Client: The target is H0018 from bacteriophage VT1-Sakai: MANPNILNVTSIIGNSLTVAVGTSATQLASNAASSGKVFKINSILIANIDGTSAADVTVNIYSAAALGGTGLAIASTISVPADASLIVTDKTTSFYLLENQSIGAIAGTASDLVATISFEEIT

The starting nanobody, numbered sequentially along its chain, is: QVQLVESGGGLVQAGGSLRLSCAASGITSDDYAYGWYRQAPGKERELVAGIFEKIGYTYYADSVKGRFTISRDNAKNTVYLQMNSLKPEDTAVYYCAALDFGDNYRKYWGQGTQVTVSS

Consultant: Every structure and mutation effect here is inferred from computer predictions, not measured.

Client: What's the binding verdict on Y57R in the nanobody?

Consultant: Unfavorable: far weaker predicted binding. The binder's Tyr57, in CDR2, rests against target Pro4, Ile6 and Leu7 and hydrogen-bonds to the backbone of Pro4 and Ile6. Arginine yields no reliable bound structure, suggesting that a flexible, charged chain cannot replace the ring on this largely nonpolar stretch.

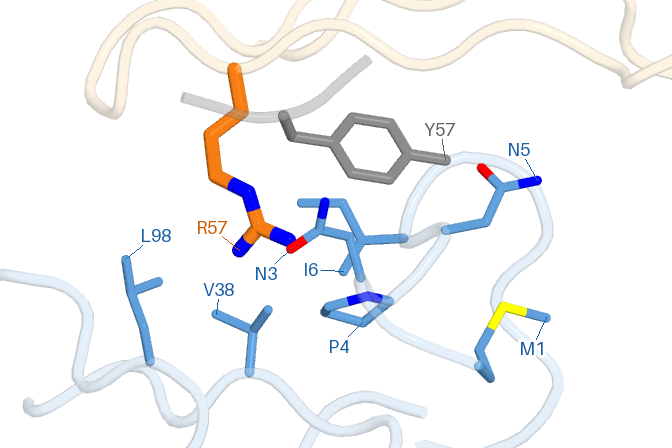
Y57R beside target Pro4, Asn5 and Ile6, with the old side chain gray, the new one orange and target residues blue. Each close-up shows one of several predicted models, with close polar atoms joined by dashes; some don't hold up in repeat predictions, and the text doesn't count them.

Client: Predict the consequence of L99R for target engagement.

Consultant: Stronger predicted engagement, making this the running best. In CDR3, Leu99 simply leans on target Leu7. Arg99 keeps that contact, reaches target Val9 and hydrogen-bonds to the Leu7 backbone, so length and a polar tip probably both help. Binder Ala33 also meets target Ile6, and binder Gly102 bonds through its backbone to target Lys40, though Tyr57 loses its bond to Ile6.

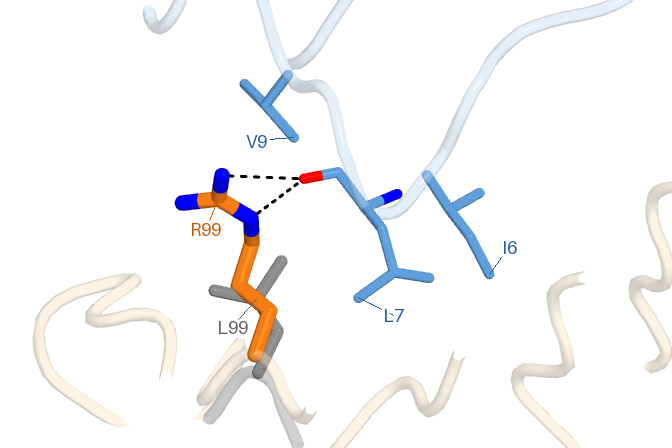
L99R with target Ile6, Leu7 and Val9.

Client: Does Y105L make this a better binder?

Consultant: No, a much worse one in the prediction, with no dependable pose. Tyr105, in CDR3, lies against target Ile12, Glu120 and Ile122 and hydrogen-bonds to Glu120. Leucine stays hydrophobic but gives up the ring and hydroxyl that seem to suit this mixed patch.

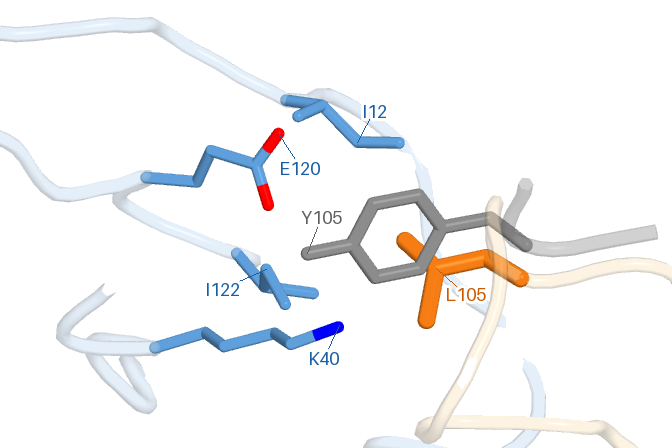
Y105L with target Ile12, Glu120 and Ile122.

Client: Pick the word for binding with A98R and Y105L together: stronger or weaker?

Consultant: Far weaker, as modelled, and the complex is again uncertain. Ala98, in CDR3, has no lasting target contact to begin with. Since Y105L alone does similar damage, we learn only that Arg98 doesn't rescue it.

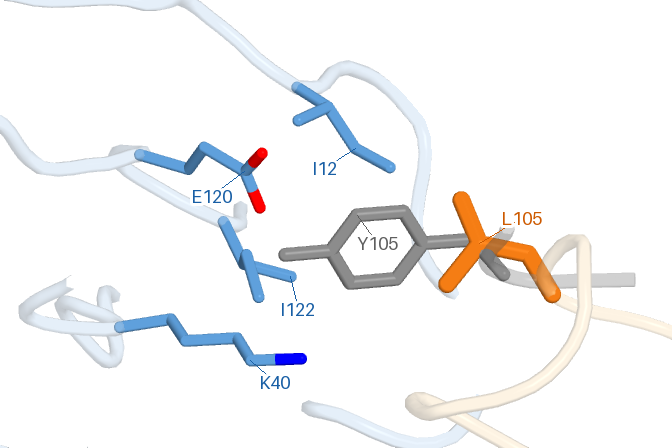
Y105L, from the double mutant, with target Ile12, Glu120 and Ile122.

Client: Would Y57N hurt how this binder sticks?

Consultant: Yes, it's predicted to hurt badly. Where tyrosine sits against target Pro4 and Ile6, the small asparagine only grazes Met1 and Pro4, so lost ring surface is the likely cause. Binder Asp31 gains a salt bridge to target Lys40, but the Gly102 bond to that lysine disappears.

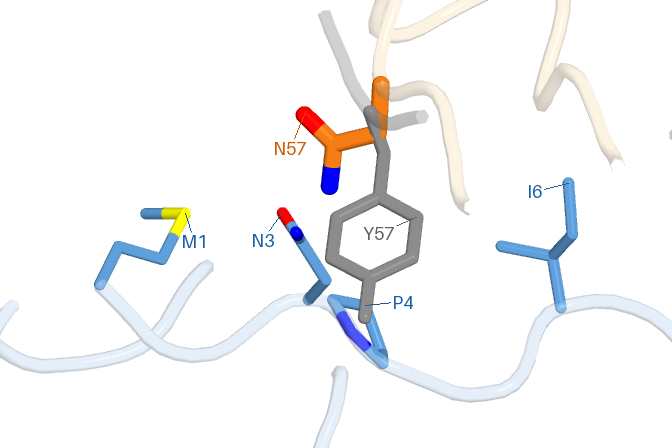
Y57N with target Met1, Pro4 and Ile6.

Client: What is the expected binding outcome of Y34I?

Consultant: Greatly diminished binding is expected. Either residue at this CDR1 position only brushes target Leu7, so direct contact doesn't explain it. Binder Ile55 loses target Leu98, and Gly102 loses its bond to Lys40, despite new contacts from Asp31 and Tyr57. Perhaps Tyr34 supports the binding loops.

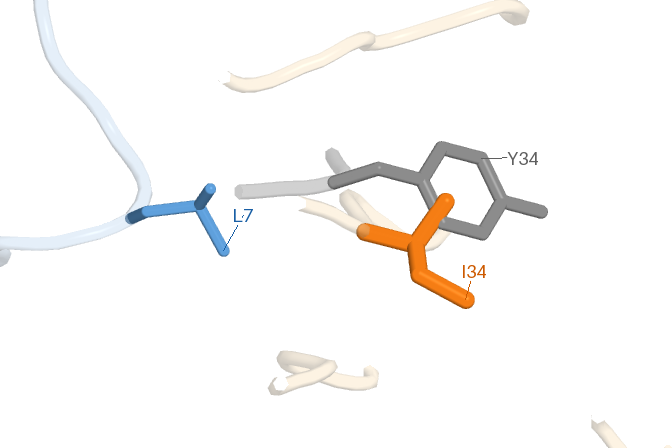
Y34I near target Leu7.

Client: What's the verdict on F101S?

Consultant: Unfavorable: much weaker computed binding. Phe101, in CDR3, nestles among target Ile6, Tyr96 and Ile122. Serine retains the backbone hydrogen bond to target Lys40 but none of that packing, presumably leaving a hydrophobic hollow unfilled. Binder Asp31 also loses its hydrogen bond to Tyr96.

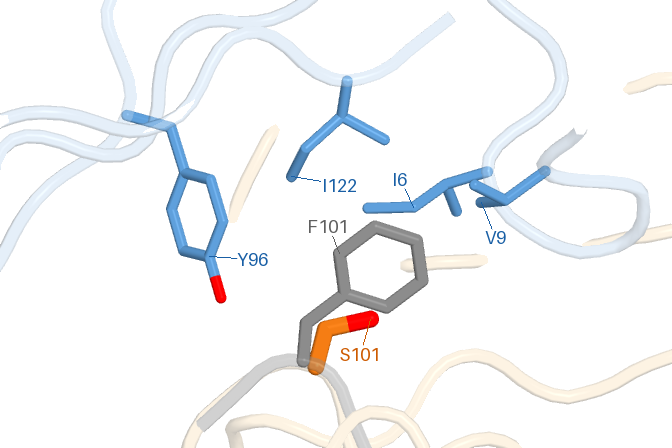
F101S with target Ile6, Tyr96 and Ile122.

Client: Predict what K107T does to engagement.

Consultant: Weaker predicted engagement, though the drop is less severe. Lys107, in CDR3, hydrogen-bonds to the backbone of target Leu7, while threonine, probably too short, makes no consistent contact. Packing also lapses between binder Ala33 and target Ile6, and between the framework's Tyr37 and target Asn8.

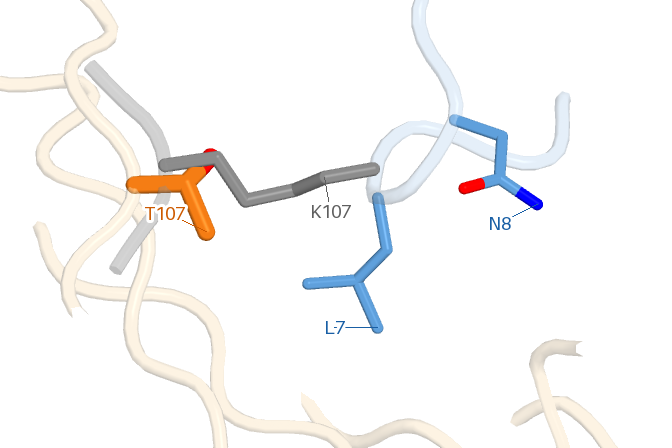
K107T near target Leu7 and Asn8.

Client: Does Y105T improve the binder?

Consultant: No, it is predicted to be far worse, with no trustworthy pose. Threonine offers a hydroxyl, but likely cannot carry it out to target Glu120 while covering Ile12 and Ile122 as tyrosine does.

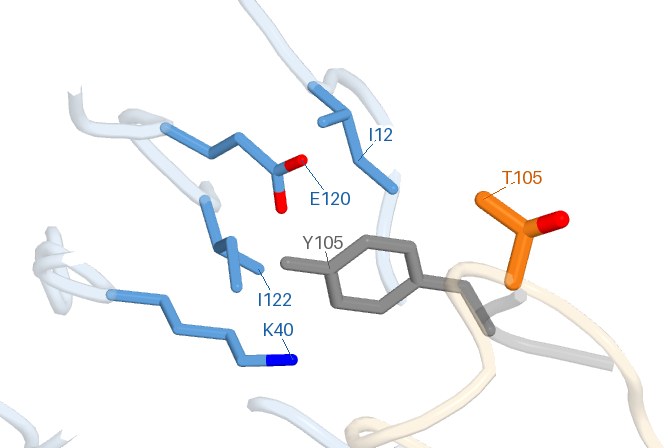
Y105T with target Ile12, Glu120 and Ile122.

Client: Stronger or weaker with Y57W?

Consultant: Neither; predicted binding is about equal, so the running best keeps Tyr57. Tyrosine covers target Pro4 and Ile6, while tryptophan lies along Asn5, Ile6 and Leu7 and hydrogen-bonds to the Pro4 backbone. The Gly102 bond to target Lys40 is lost. Set beside arginine and asparagine, this suggests that an aromatic ring is what matters.

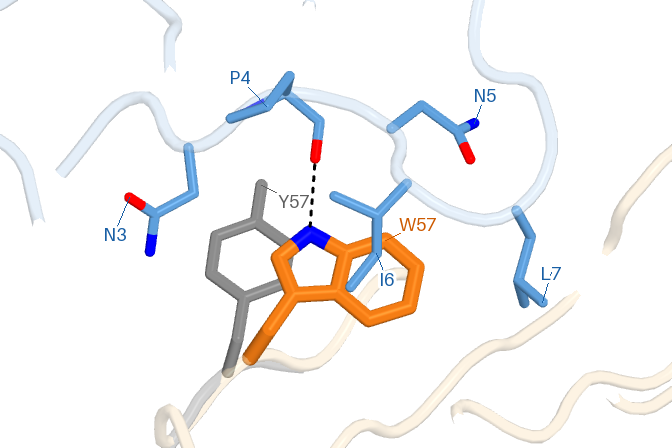
Y57W with target Pro4, Asn5, Ile6 and Leu7.

Client: Would Y34F together with R99L hurt?

Consultant: Yes, heavily, according to the prediction. Returning to Leu99 keeps packing on target Leu7 but gives up the bond to its backbone and the Val9 contact, along with the gains at binder Ala33 and Gly102. Phe34, like tyrosine, hardly reaches Leu7. The reversal plausibly contributes, but Y34F's share can't be separated.

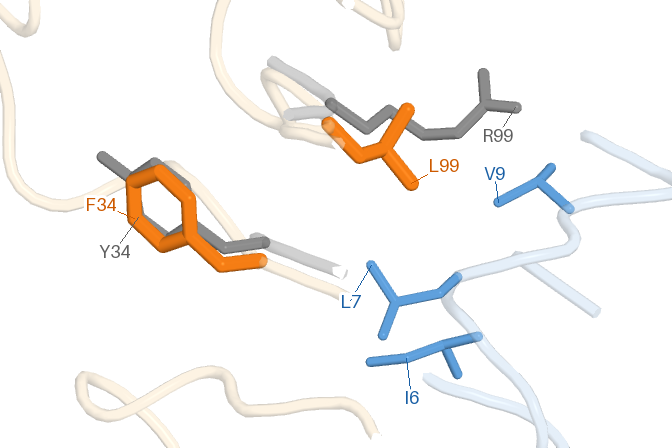
R99L and Y34F with target Ile6, Leu7 and Val9.

Client: What outcome is expected from Y105E?

Consultant: Sharply diminished predicted binding, with no convincing complex. Glutamate removes the ring from target Ile12 and Ile122, and would bring a negative charge near target Glu120, tyrosine's hydrogen-bond partner. Repulsion may add to the damage, though neutral replacements fare badly too.

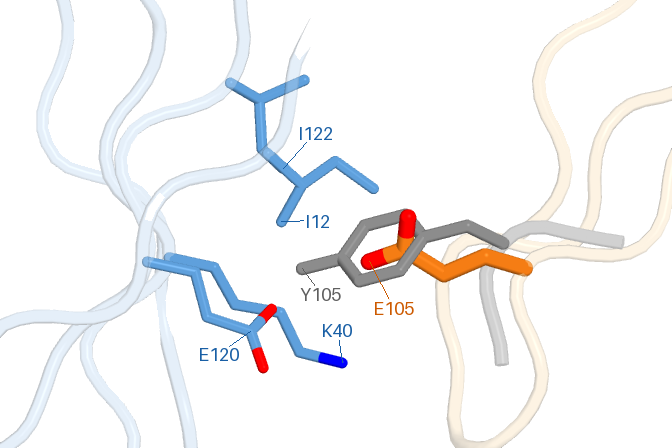
Y105E with target Ile12, Glu120 and Ile122.

Client: What's the binding verdict on F52V?

Consultant: Unfavorable: far weaker predicted binding, and no reliable placement on the target. Phe52, in CDR2, touches both target Ile6 and Tyr96. Valine is also hydrophobic, but probably too small to span them.

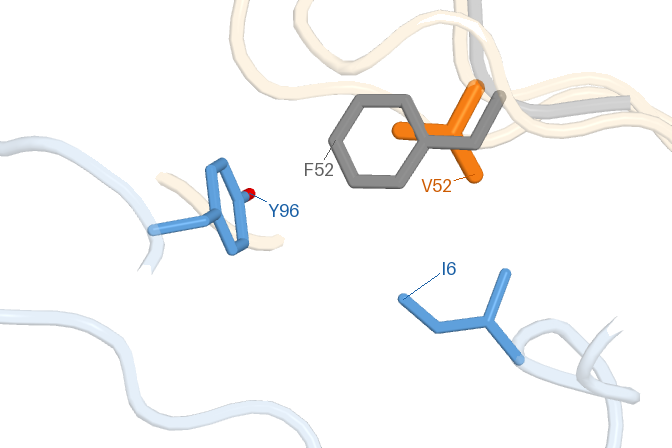
F52V with target Ile6 and Tyr96.

Client: Predict the consequence of F101W.

Consultant: Stronger modelled engagement, so it joins Arg99 in the running best. Tryptophan keeps phenylalanine's packing on target Ile6, Tyr96 and Ile122, extends to Val38 and hydrogen-bonds to the Ile6 backbone. Its own backbone now bonds to Tyr96 as well as Lys40. The larger ring, with its NH donor, seems to fill the hollow better, although binder Tyr37 loses a bond to the target's Leu7 backbone.

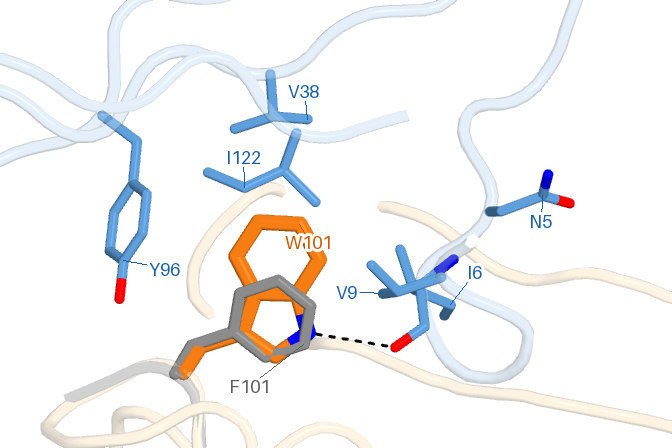
F101W with target Ile6, Val38, Tyr96 and Ile122.

Client: Do G35S and I55V together make a better binder?

Consultant: No, a far worse one as computed, lacking a credible pose. Gly35, in CDR1, just skims target Leu7, while Ile55, in CDR2, presses on target Tyr96 and Leu98. Serine might crowd a tight spot, or valine might thin the packing; this mutant can't tell us which.

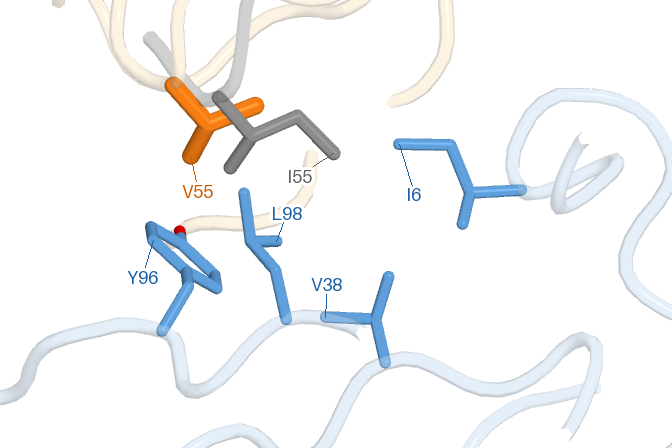
I55V, from the double mutant, with target Tyr96 and Leu98.

Client: Is binding stronger or weaker with Y105A?

Consultant: Much weaker, the prediction says. Alanine holds none of tyrosine's contacts with target Ile12, Glu120 and Ile122. Binder Trp101 picks up target Val9 and Ile12 but leaves Val38, and binder Asp31 lets go of target Tyr96. Removing the ring appears to unsettle the wider interface.

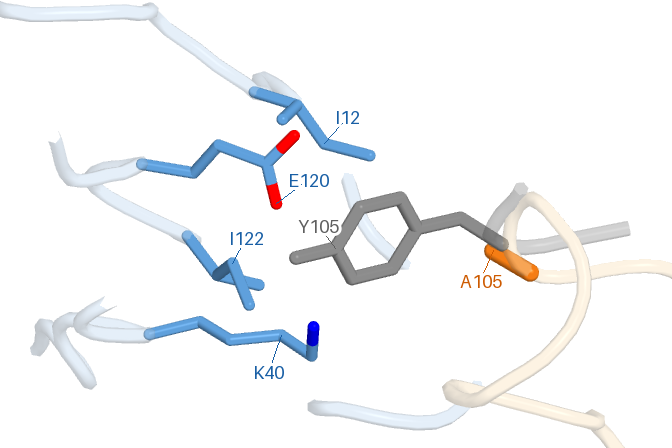
Y105A with target Ile12, Glu120 and Ile122.

Client: Would E53D with K107L hurt?

Consultant: No, the pair is predicted to help, and both enter the running best. Position 53, in CDR2, has no steady target contact with either acid. Lys107 by now only grazes target Leu7 and Asn8, and leucine just grazes Leu7. Binder Tyr57 gains a hydrogen bond to target Asn3, but the contacts at the mutated positions don't explain the gain, and neither mutation can be credited alone.

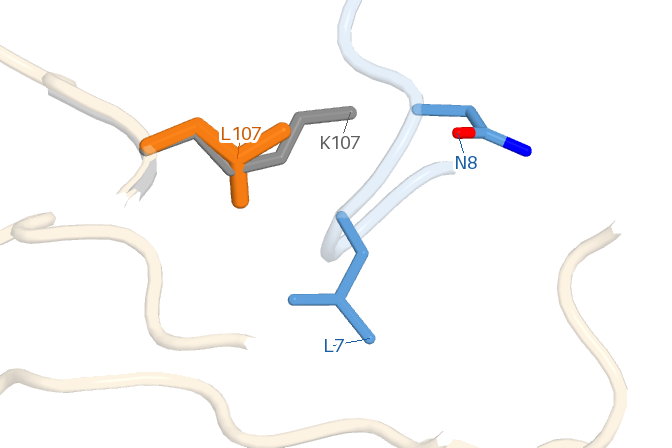
K107L, from the double mutant, near target Leu7 and Asn8.

Client: Which design is best overall?

Consultant: The one carrying E53D, L99R, F101W and K107L, with a confidently modelled interface and far better predicted binding than the start: QVQLVESGGGLVQAGGSLRLSCAASGITSDDYAYGWYRQAPGKERELVAGIFDKIGYTYYADSVKGRFTISRDNAKNTVYLQMNSLKPEDTAVYYCAARDWGDNYRLYWGQGTQVTVSS

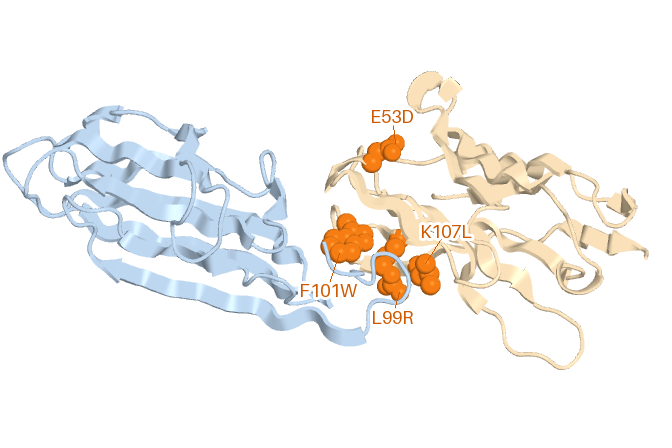
The final complex, with the target pale blue, the binder pale orange and the mutated side chains as orange spheres.

Client: So what does this target want from a binder?

Consultant: The predictions favor aromatic side chains on its nonpolar surfaces, with hydrogen bonds to its N-terminal loop. Binder position 101 does best with tryptophan, amid target Ile6, Val38, Tyr96 and Ile122. Position 105 favors tyrosine over every replacement tried, covering target Ile12 and Ile122 while bonding to Glu120. Position 52 prefers phenylalanine to valine against target Ile6 and Tyr96, and position 57 accepts tyrosine or tryptophan along the loop. At 99, arginine beats leucine, reaching the target's Leu7 backbone and Val9.

The predictions disfavor smaller or charged replacements for those rings, threonine at 107, and the G35S and I55V pair. They also favor keeping binder Tyr34, a reminder that a residue with little target contact can still matter.